Thioredoxin poses a mixed chemical problem at this site. An exposed tryptophan, nonpolar side chains and open stretches of backbone lie beside both acidic and basic residues, so a binder must cover greasy surface without stranding polar groups. The binder here is an antibody Fv, numbered sequentially along each chain. All structures and outcomes are computed predictions, and none comes from an experiment.

Target: MSEDSATVAVTDDSFSTDVLGSSKPVLVDFWATWCGPCKMVAPVLEEIAAEKGDQLTVAKIDVDVDANPATARDFQVVSIPTMILFKDGAPVKRIVGAKGKAALLRELSDAL

Starting design: VH: EVTLKESGPALVKPTQTLTLTCTFSGFLFNYIFLGLGWIRQPPGKALEWLANIYAKDDKYYNPSLKNRLTISKDTSKNQVVLTMTNMDPVDTATYYCARMKSNVIFVWGQGTMVTVSS VL: DIQMTQSPSSLSASVGDRVTITCLASEDINGNLAWYQQKPGKAPKLLIYAADDLESGVPSRFSGSGSGTDYTLTISSLQPEDFATYYCQQAEETPLTFGGGTKVEIK

Here is the predicted structure of the unmutated complex.
Amino acid sequence: MSEDSATVAVTDDSFSTDVLGSSKPVLVDFWATWCGPCKMVAPVLEEIAAEKGDQLTVAKIDVDVDANPATARDFQVVSIPTMILFKDGAPVKRIVGAKGKAALLRELSDAL
Amino acid sequence: EVTLKESGPALVKPTQTLTLTCTFSGFLFNYIFLGLGWIRQPPGKALEWLANIYAKDDKYYNPSLKNRLTISKDTSKNQVVLTMTNMDPVDTATYYCARMKSNVIFVWGQGTMVTVSS
Amino acid sequence: DIQMTQSPSSLSASVGDRVTITCLASEDINGNLAWYQQKPGKAPKLLIYAADDLESGVPSRFSGSGSGTDYTLTISSLQPEDFATYYCQQAEETPLTFGGGTKVEIK
């Protein structure tokens, strides 16, 4: 059992394979270290990833200019945190802003 | 290496318009969360935010000064320009250019002192 | 608009002392708080962003903490080069606002 994290890191280079090519739905968290609200949503995403792992992959992409600057532009992410649910290679749900666990699960329930 | 250099007049008379230019280098101003902005500091006093401009040309102004401020960019010259109208002696301050990720200032210019007096 | 109340306005301390500076926001700023150090005659320098993350090159004796409206900068063992004025800044929403500053003087 992993002690570190139930979420997985993805990059600009791995996004096509790990998110768009995934056989499971992937919830992608667009975040950066300088984003205070992003740090507040991170533990909620770890809980969801641990509980929903057979239905859903929870991925995180650091969108800082020195990390992964391209994918946020490609998916028109203009504020963070933003979470996008991808299913069969396409974005199907967009959740903008920090949310609590119950709110996130409600947003995801009709798309899973 | 990221650099920011402010330029403009050191002395302005009351009622005149101040134009300050920030010339930047070491990065492209095309990243969506990257901003450039202006902060001022009167001698011996606290910092005051004036304006930001972002790569997609979104502009934000301090509402206490909003009718006096204009911020613009000229990407061909790597410059951001602040114009402030109707200068008054209370506007005497050091003016700093700033490079931001979202609303956090990661790089400050060295600043330029502007004195407003007759 | 979000007002930032910073305290104390000044303090004197000895080398090696633990120094604590407080910022109170008038509204929840969701951890969007930065701390800056300004030495006399110099531009400010970022120390901490997102309430508790150290900027690259900042000594580990500096730390940030807090959430909601209450935030703290701590210098665990004051050094002679830490003589400066410190400012907090909320990054939650425009207009961006700074605390009034805390001048740290060496006894």

Binder residues are marked heavy or light, and all others belong to the target. Each candidate is made from, and compared with, the working design, meaning the best so far.

## Candidate 1

Heavy F33Y adds a hydroxyl to a CDR-H1 ring nestled among target W34, V63, V78, S79 and I80. The candidate is predicted to bind more weakly and is dropped. No reliable pose emerges, but these largely nonpolar surroundings probably offer little compensation for burying a hydroxyl.

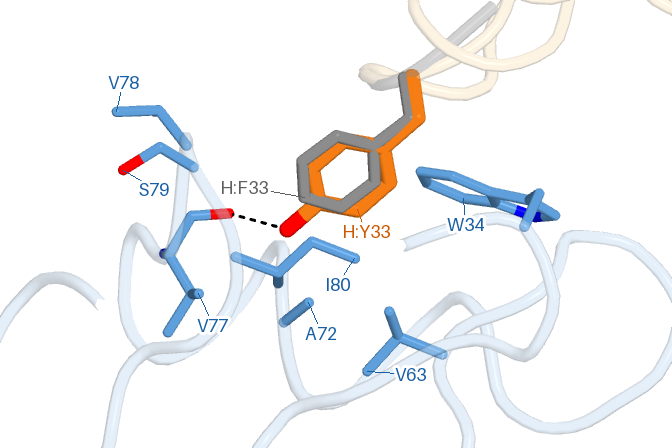
Heavy F33Y near W34, V63, V78 and I80, with the old side chain gray, the new one orange and target residues blue. The close-ups each come from a single predicted structure, whose polar contacts are dashed; only those that persist from model to model count as bonds in the text.

## Candidate 2

Heavy S102A removes the hydroxyl from a CDR-H3 serine resting against target W34. It underperforms in silico, so serine stays. The pose is uncertain; alanine may suit the loop's local conformation less well.

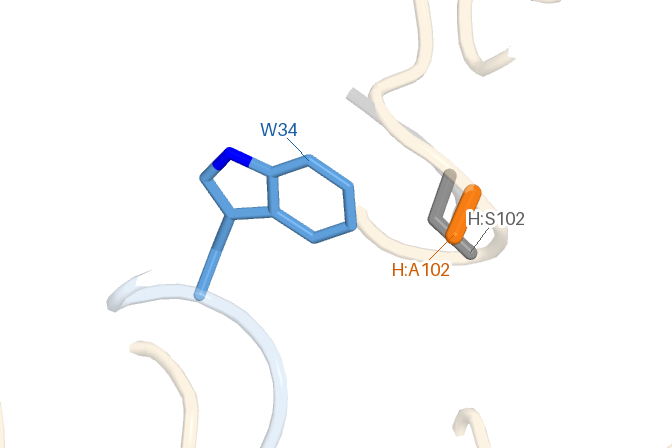
Heavy S102A beside target W34.

## Candidate 3

Heavy K101E reverses the charge of a CDR-H3 lysine that lies against target W34 and forms salt bridges with D64 and D66. Predicted binding is far weaker, and the edit is discarded. The complex cannot be placed confidently, but trading two attractions for repulsion between carboxylates is the likely cause.

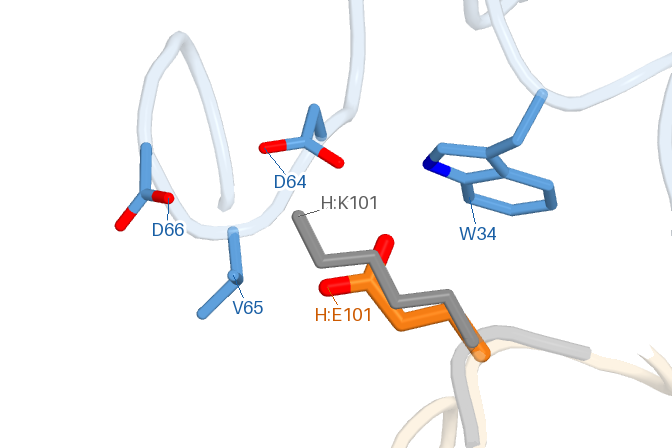
Heavy K101E, laid onto the earlier design's pose, with target W34, D64 and D66.

## Candidate 4

Light A50D puts an acid in CDR-L2, where alanine touches target W34 and K39 and hydrogen-bonds to K39 through its backbone. The candidate underperforms in silico and is set aside. It yields no dependable structure. Despite the nearby lysine, this spot may be too enclosed for a carboxylate.

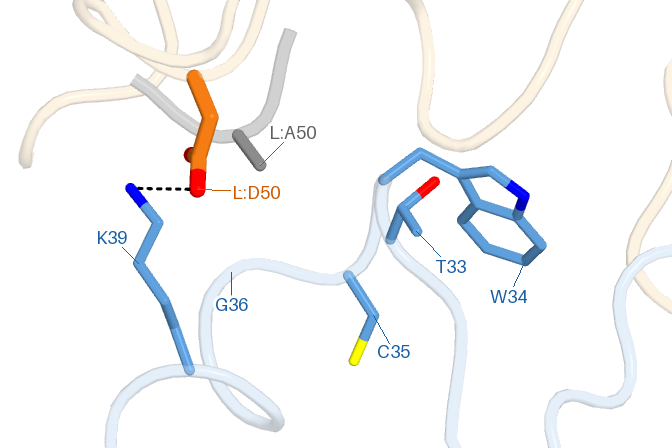
Light A50D near target W34, G36 and K39.

## Candidate 5

Heavy Y31F strips the hydroxyl from a CDR-H1 tyrosine that hydrogen-bonds to the backbone of target V63 and V65 and contacts D64, V65 and P69. It is predicted to bind far more weakly, so tyrosine remains. Although the new pose is unresolved, the loss suggests that the hydroxyl anchors the ring to this target loop.

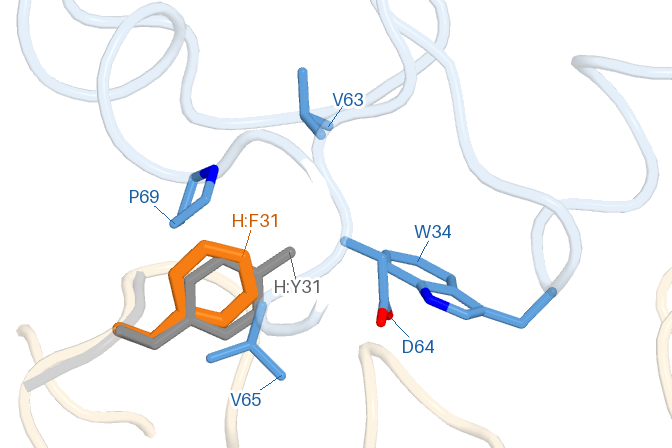
Heavy Y31F with target V63, D64, V65 and P69.

## Candidate 6

Light D53F replaces a CDR-L2 aspartate that forms a salt bridge with target K39. Predicted binding is essentially unchanged, and the working design stands. The ring lies against K39 and light Y49 gains a hydrogen bond to target T33, while light A50 loses its packing against K39. Gains and losses plausibly cancel.

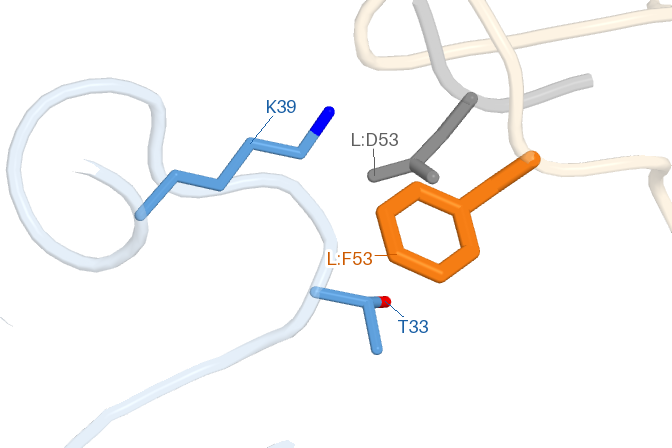
Light D53F beside target T33 and K39.

## Candidate 7

Heavy F106V shrinks a CDR-H3 side chain that presses against target W34. In silico it underperforms by a wide margin and is rejected. No trustworthy pose is available, but valine is probably too short to replace the ring's contact with the tryptophan.

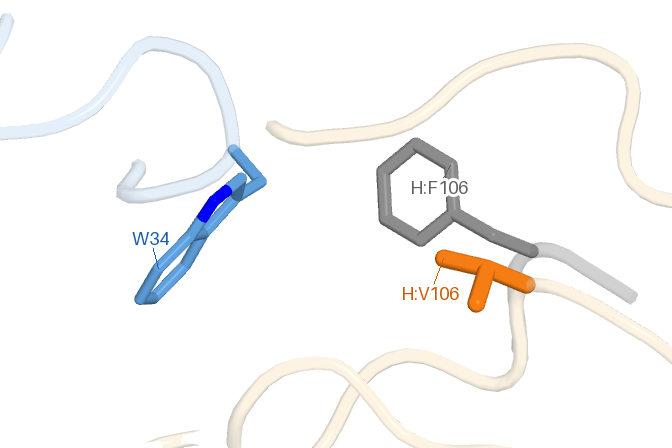
Heavy F106V beside target W34.

## Candidate 8

Light N30M changes a CDR-L1 asparagine that only grazes target G36, P37 and M40. The candidate is predicted to bind more tightly and becomes the working design. Methionine settles against P37 and M40, where its longer, nonpolar side chain probably covers hydrophobic surface that asparagine leaves exposed.

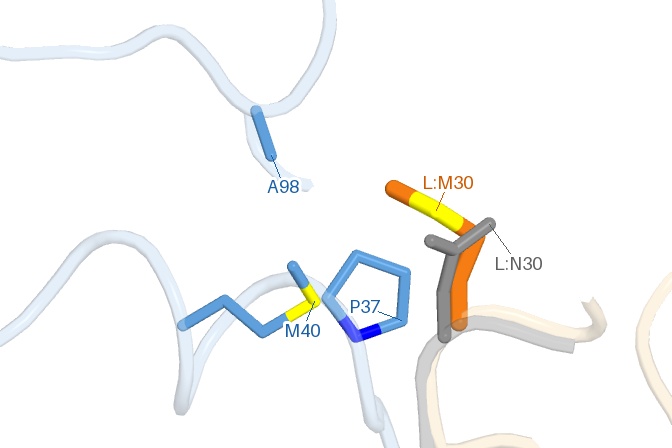
Light N30M with target P37, M40 and A98.

## Candidate 9

Light N32D turns an amide into an acid at a CDR-L1 position that hydrogen-bonds to the backbone of target G36 and touches P37. It greatly outperforms the working design in silico and is kept. The contacts stay the same, so they do not explain the gain. One possibility is that a charged oxygen accepts the backbone hydrogen bond more strongly.

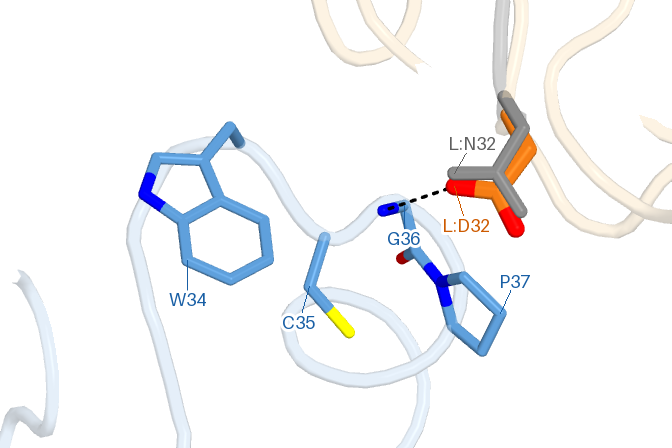
Light D32, from the edit N32D, near target C35, G36 and P37.

## Candidate 10

Light G31L adds a side chain in CDR-L1, where glycine scarcely reaches target G36. Predicted binding tightens, and the edit carries forward. Leucine lies across G36 and M40, probably extending the nonpolar contact made by light M30.

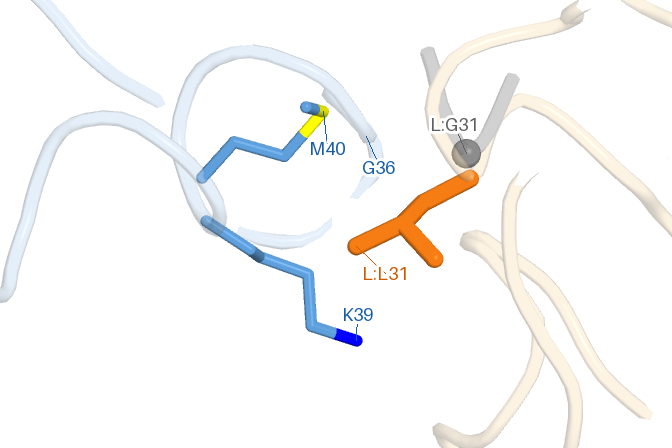
Light G31L with target G36, K39 and M40.

## Candidate 11

Heavy K101V comes with light D52E. The lysine touches target W34 and pairs with D64 and D66, while the CDR-L2 aspartate pairs with K39. The combination is predicted to bind far more weakly, and neither edit is kept. Valine still touches W34 and glutamate still pairs with K39, but both heavy-chain salt bridges vanish, as does the backbone hydrogen bond from light A50. Candidate 3 makes the missing positive charge the main suspect, though the two edits are not separated here.

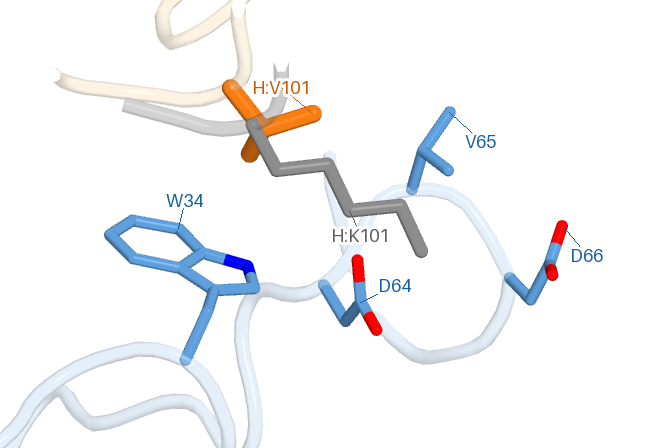
Heavy K101V with target W34, D64 and D66.

## Candidate 12

Heavy V104W enlarges a CDR-H3 residue that just brushes target W34, and light D53Y replaces an acid paired with K39. Together they underperform severely in silico and are discarded. Tryptophan contacts W34 and hydrogen-bonds to its backbone, and tyrosine meets T33 and K39, but the salt bridge and the packing of light A50 against K39 are lost. Candidate 6 tolerates those same losses, so the contacts leave this result unexplained.

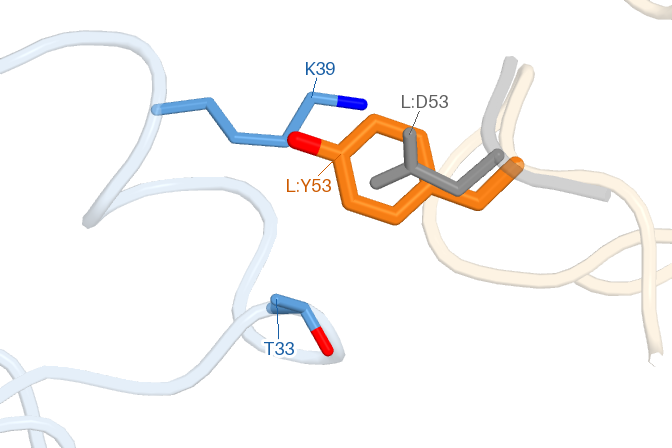
Light D53Y beside target T33 and K39.

## Candidate 13

Light L31W and light D32Y put two aromatic residues into CDR-L1. The leucine covers target G36 and M40; the aspartate bonds to the G36 backbone and touches P37. Modelled binding is much weaker, so the working design is retained. Tryptophan reaches G36, K39 and M40, and tyrosine meets C35, G36 and P37 without the hydrogen bond. Elsewhere, heavy F33 loses V63, light M30 loses M40, and light A50 loses its bond to K39. The combined bulk may unseat the binder.

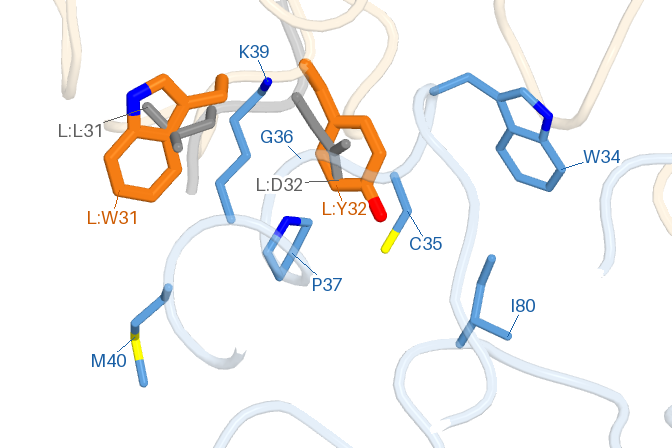
Light L31W and light D32Y near target C35, G36, P37, K39 and M40.

## Candidate 14

Heavy S102G removes the side chain resting on target W34, while light D53T replaces an acid paired with K39. This pair outperforms the working design in silico, and both edits are adopted. Glycine hardly contacts W34, and threonine hydrogen-bonds to K39. Heavy L34 gains contact with target V65, while heavy Y31 gives up its D64 contact and its bond to the V65 backbone. Glycine may permit a loop adjustment that alanine cannot, but neither edit can be credited alone.

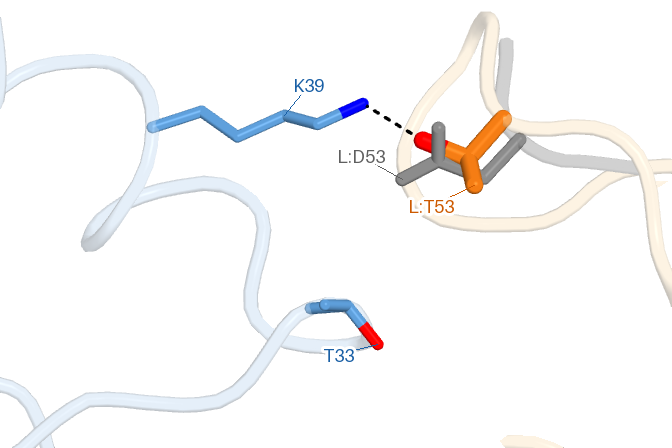
Light D53T beside target T33 and K39.

## Candidate 15

Light M30F substitutes a ring for the methionine lying against target P37 and M40. The two designs perform about equally in silico, so methionine stays. Phenylalanine keeps only the M40 contact, and its broad nonpolar face may compensate for losing P37.

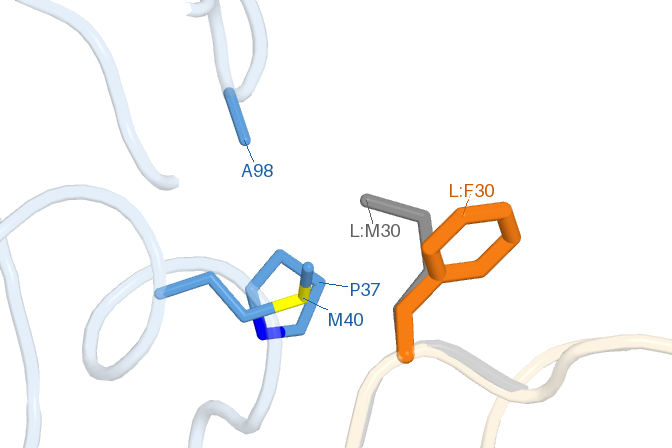
Light M30F with target P37, M40 and A98.

## Candidate 16

Light L31N exchanges the leucine covering target G36 and M40 for a polar residue of similar size. The candidate is predicted to bind more weakly and is dropped. Asparagine touches the same two residues, which suggests that nonpolar character matters here beyond simply filling space.

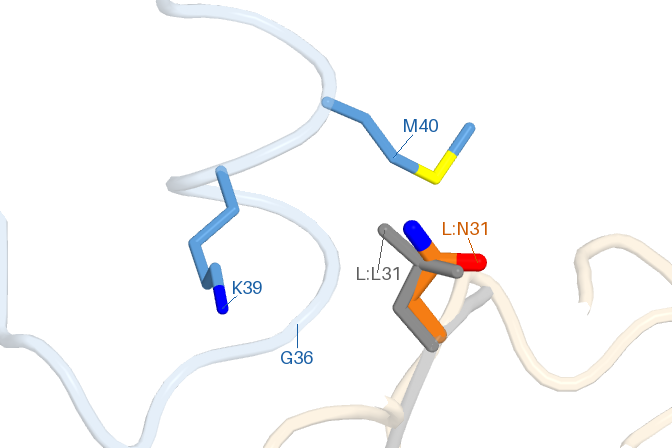
Light L31N with target G36, K39 and M40.

## Reading the interface

The best design overall is candidate 14, which carries heavy S102G and light N30M, G31L, N32D and D53T. It is predicted to bind far more tightly than the starting design, and its interface is modelled with confidence.

Final design: VH: EVTLKESGPALVKPTQTLTLTCTFSGFLFNYIFLGLGWIRQPPGKALEWLANIYAKDDKYYNPSLKNRLTISKDTSKNQVVLTMTNMDPVDTATYYCARMKGNVIFVWGQGTMVTVSS VL: DIQMTQSPSSLSASVGDRVTITCLASEDIMLDLAWYQQKPGKAPKLLIYAADTLESGVPSRFSGSGSGTDYTLTISSLQPEDFATYYCQQAEETPLTFGGGTKVEIK

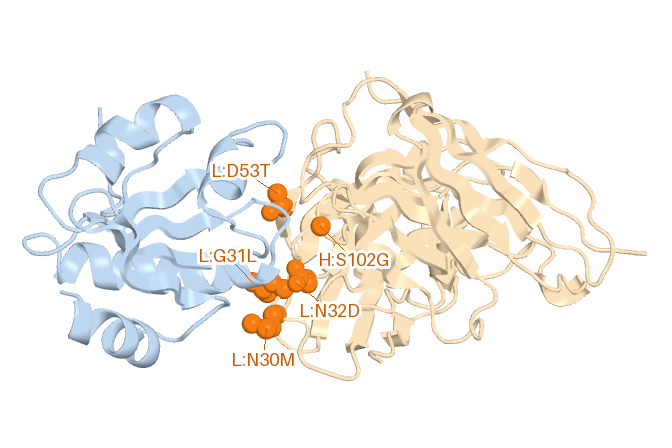
The whole final complex, with the target pale blue, the binder pale orange and side chains that differ from the start as orange spheres.

On the heavy chain, the predictions favor phenylalanines at 33 and 106 against target W34, a tyrosine at 31 whose hydroxyl reaches the V63 backbone, and a lysine at 101 facing D64 and D66. On the light chain, they favor nonpolar side chains at 30 and 31 over target G36, P37 and M40, and especially aspartate at 32 beside the G36 backbone. Around target K39, the favored design keeps a small light A50 and an acidic light D52, while light position 53 can do without a charge.

The predictions argue against adding polarity at heavy 33 or light 31, placing an acid at light 50, shrinking heavy F106, and removing the heavy Y31 hydroxyl or the heavy K101 charge. Both pairs of bulky aromatic edits also fare poorly despite making new contacts. This surface appears to reward matching the chemistry of each patch more than touching additional residues.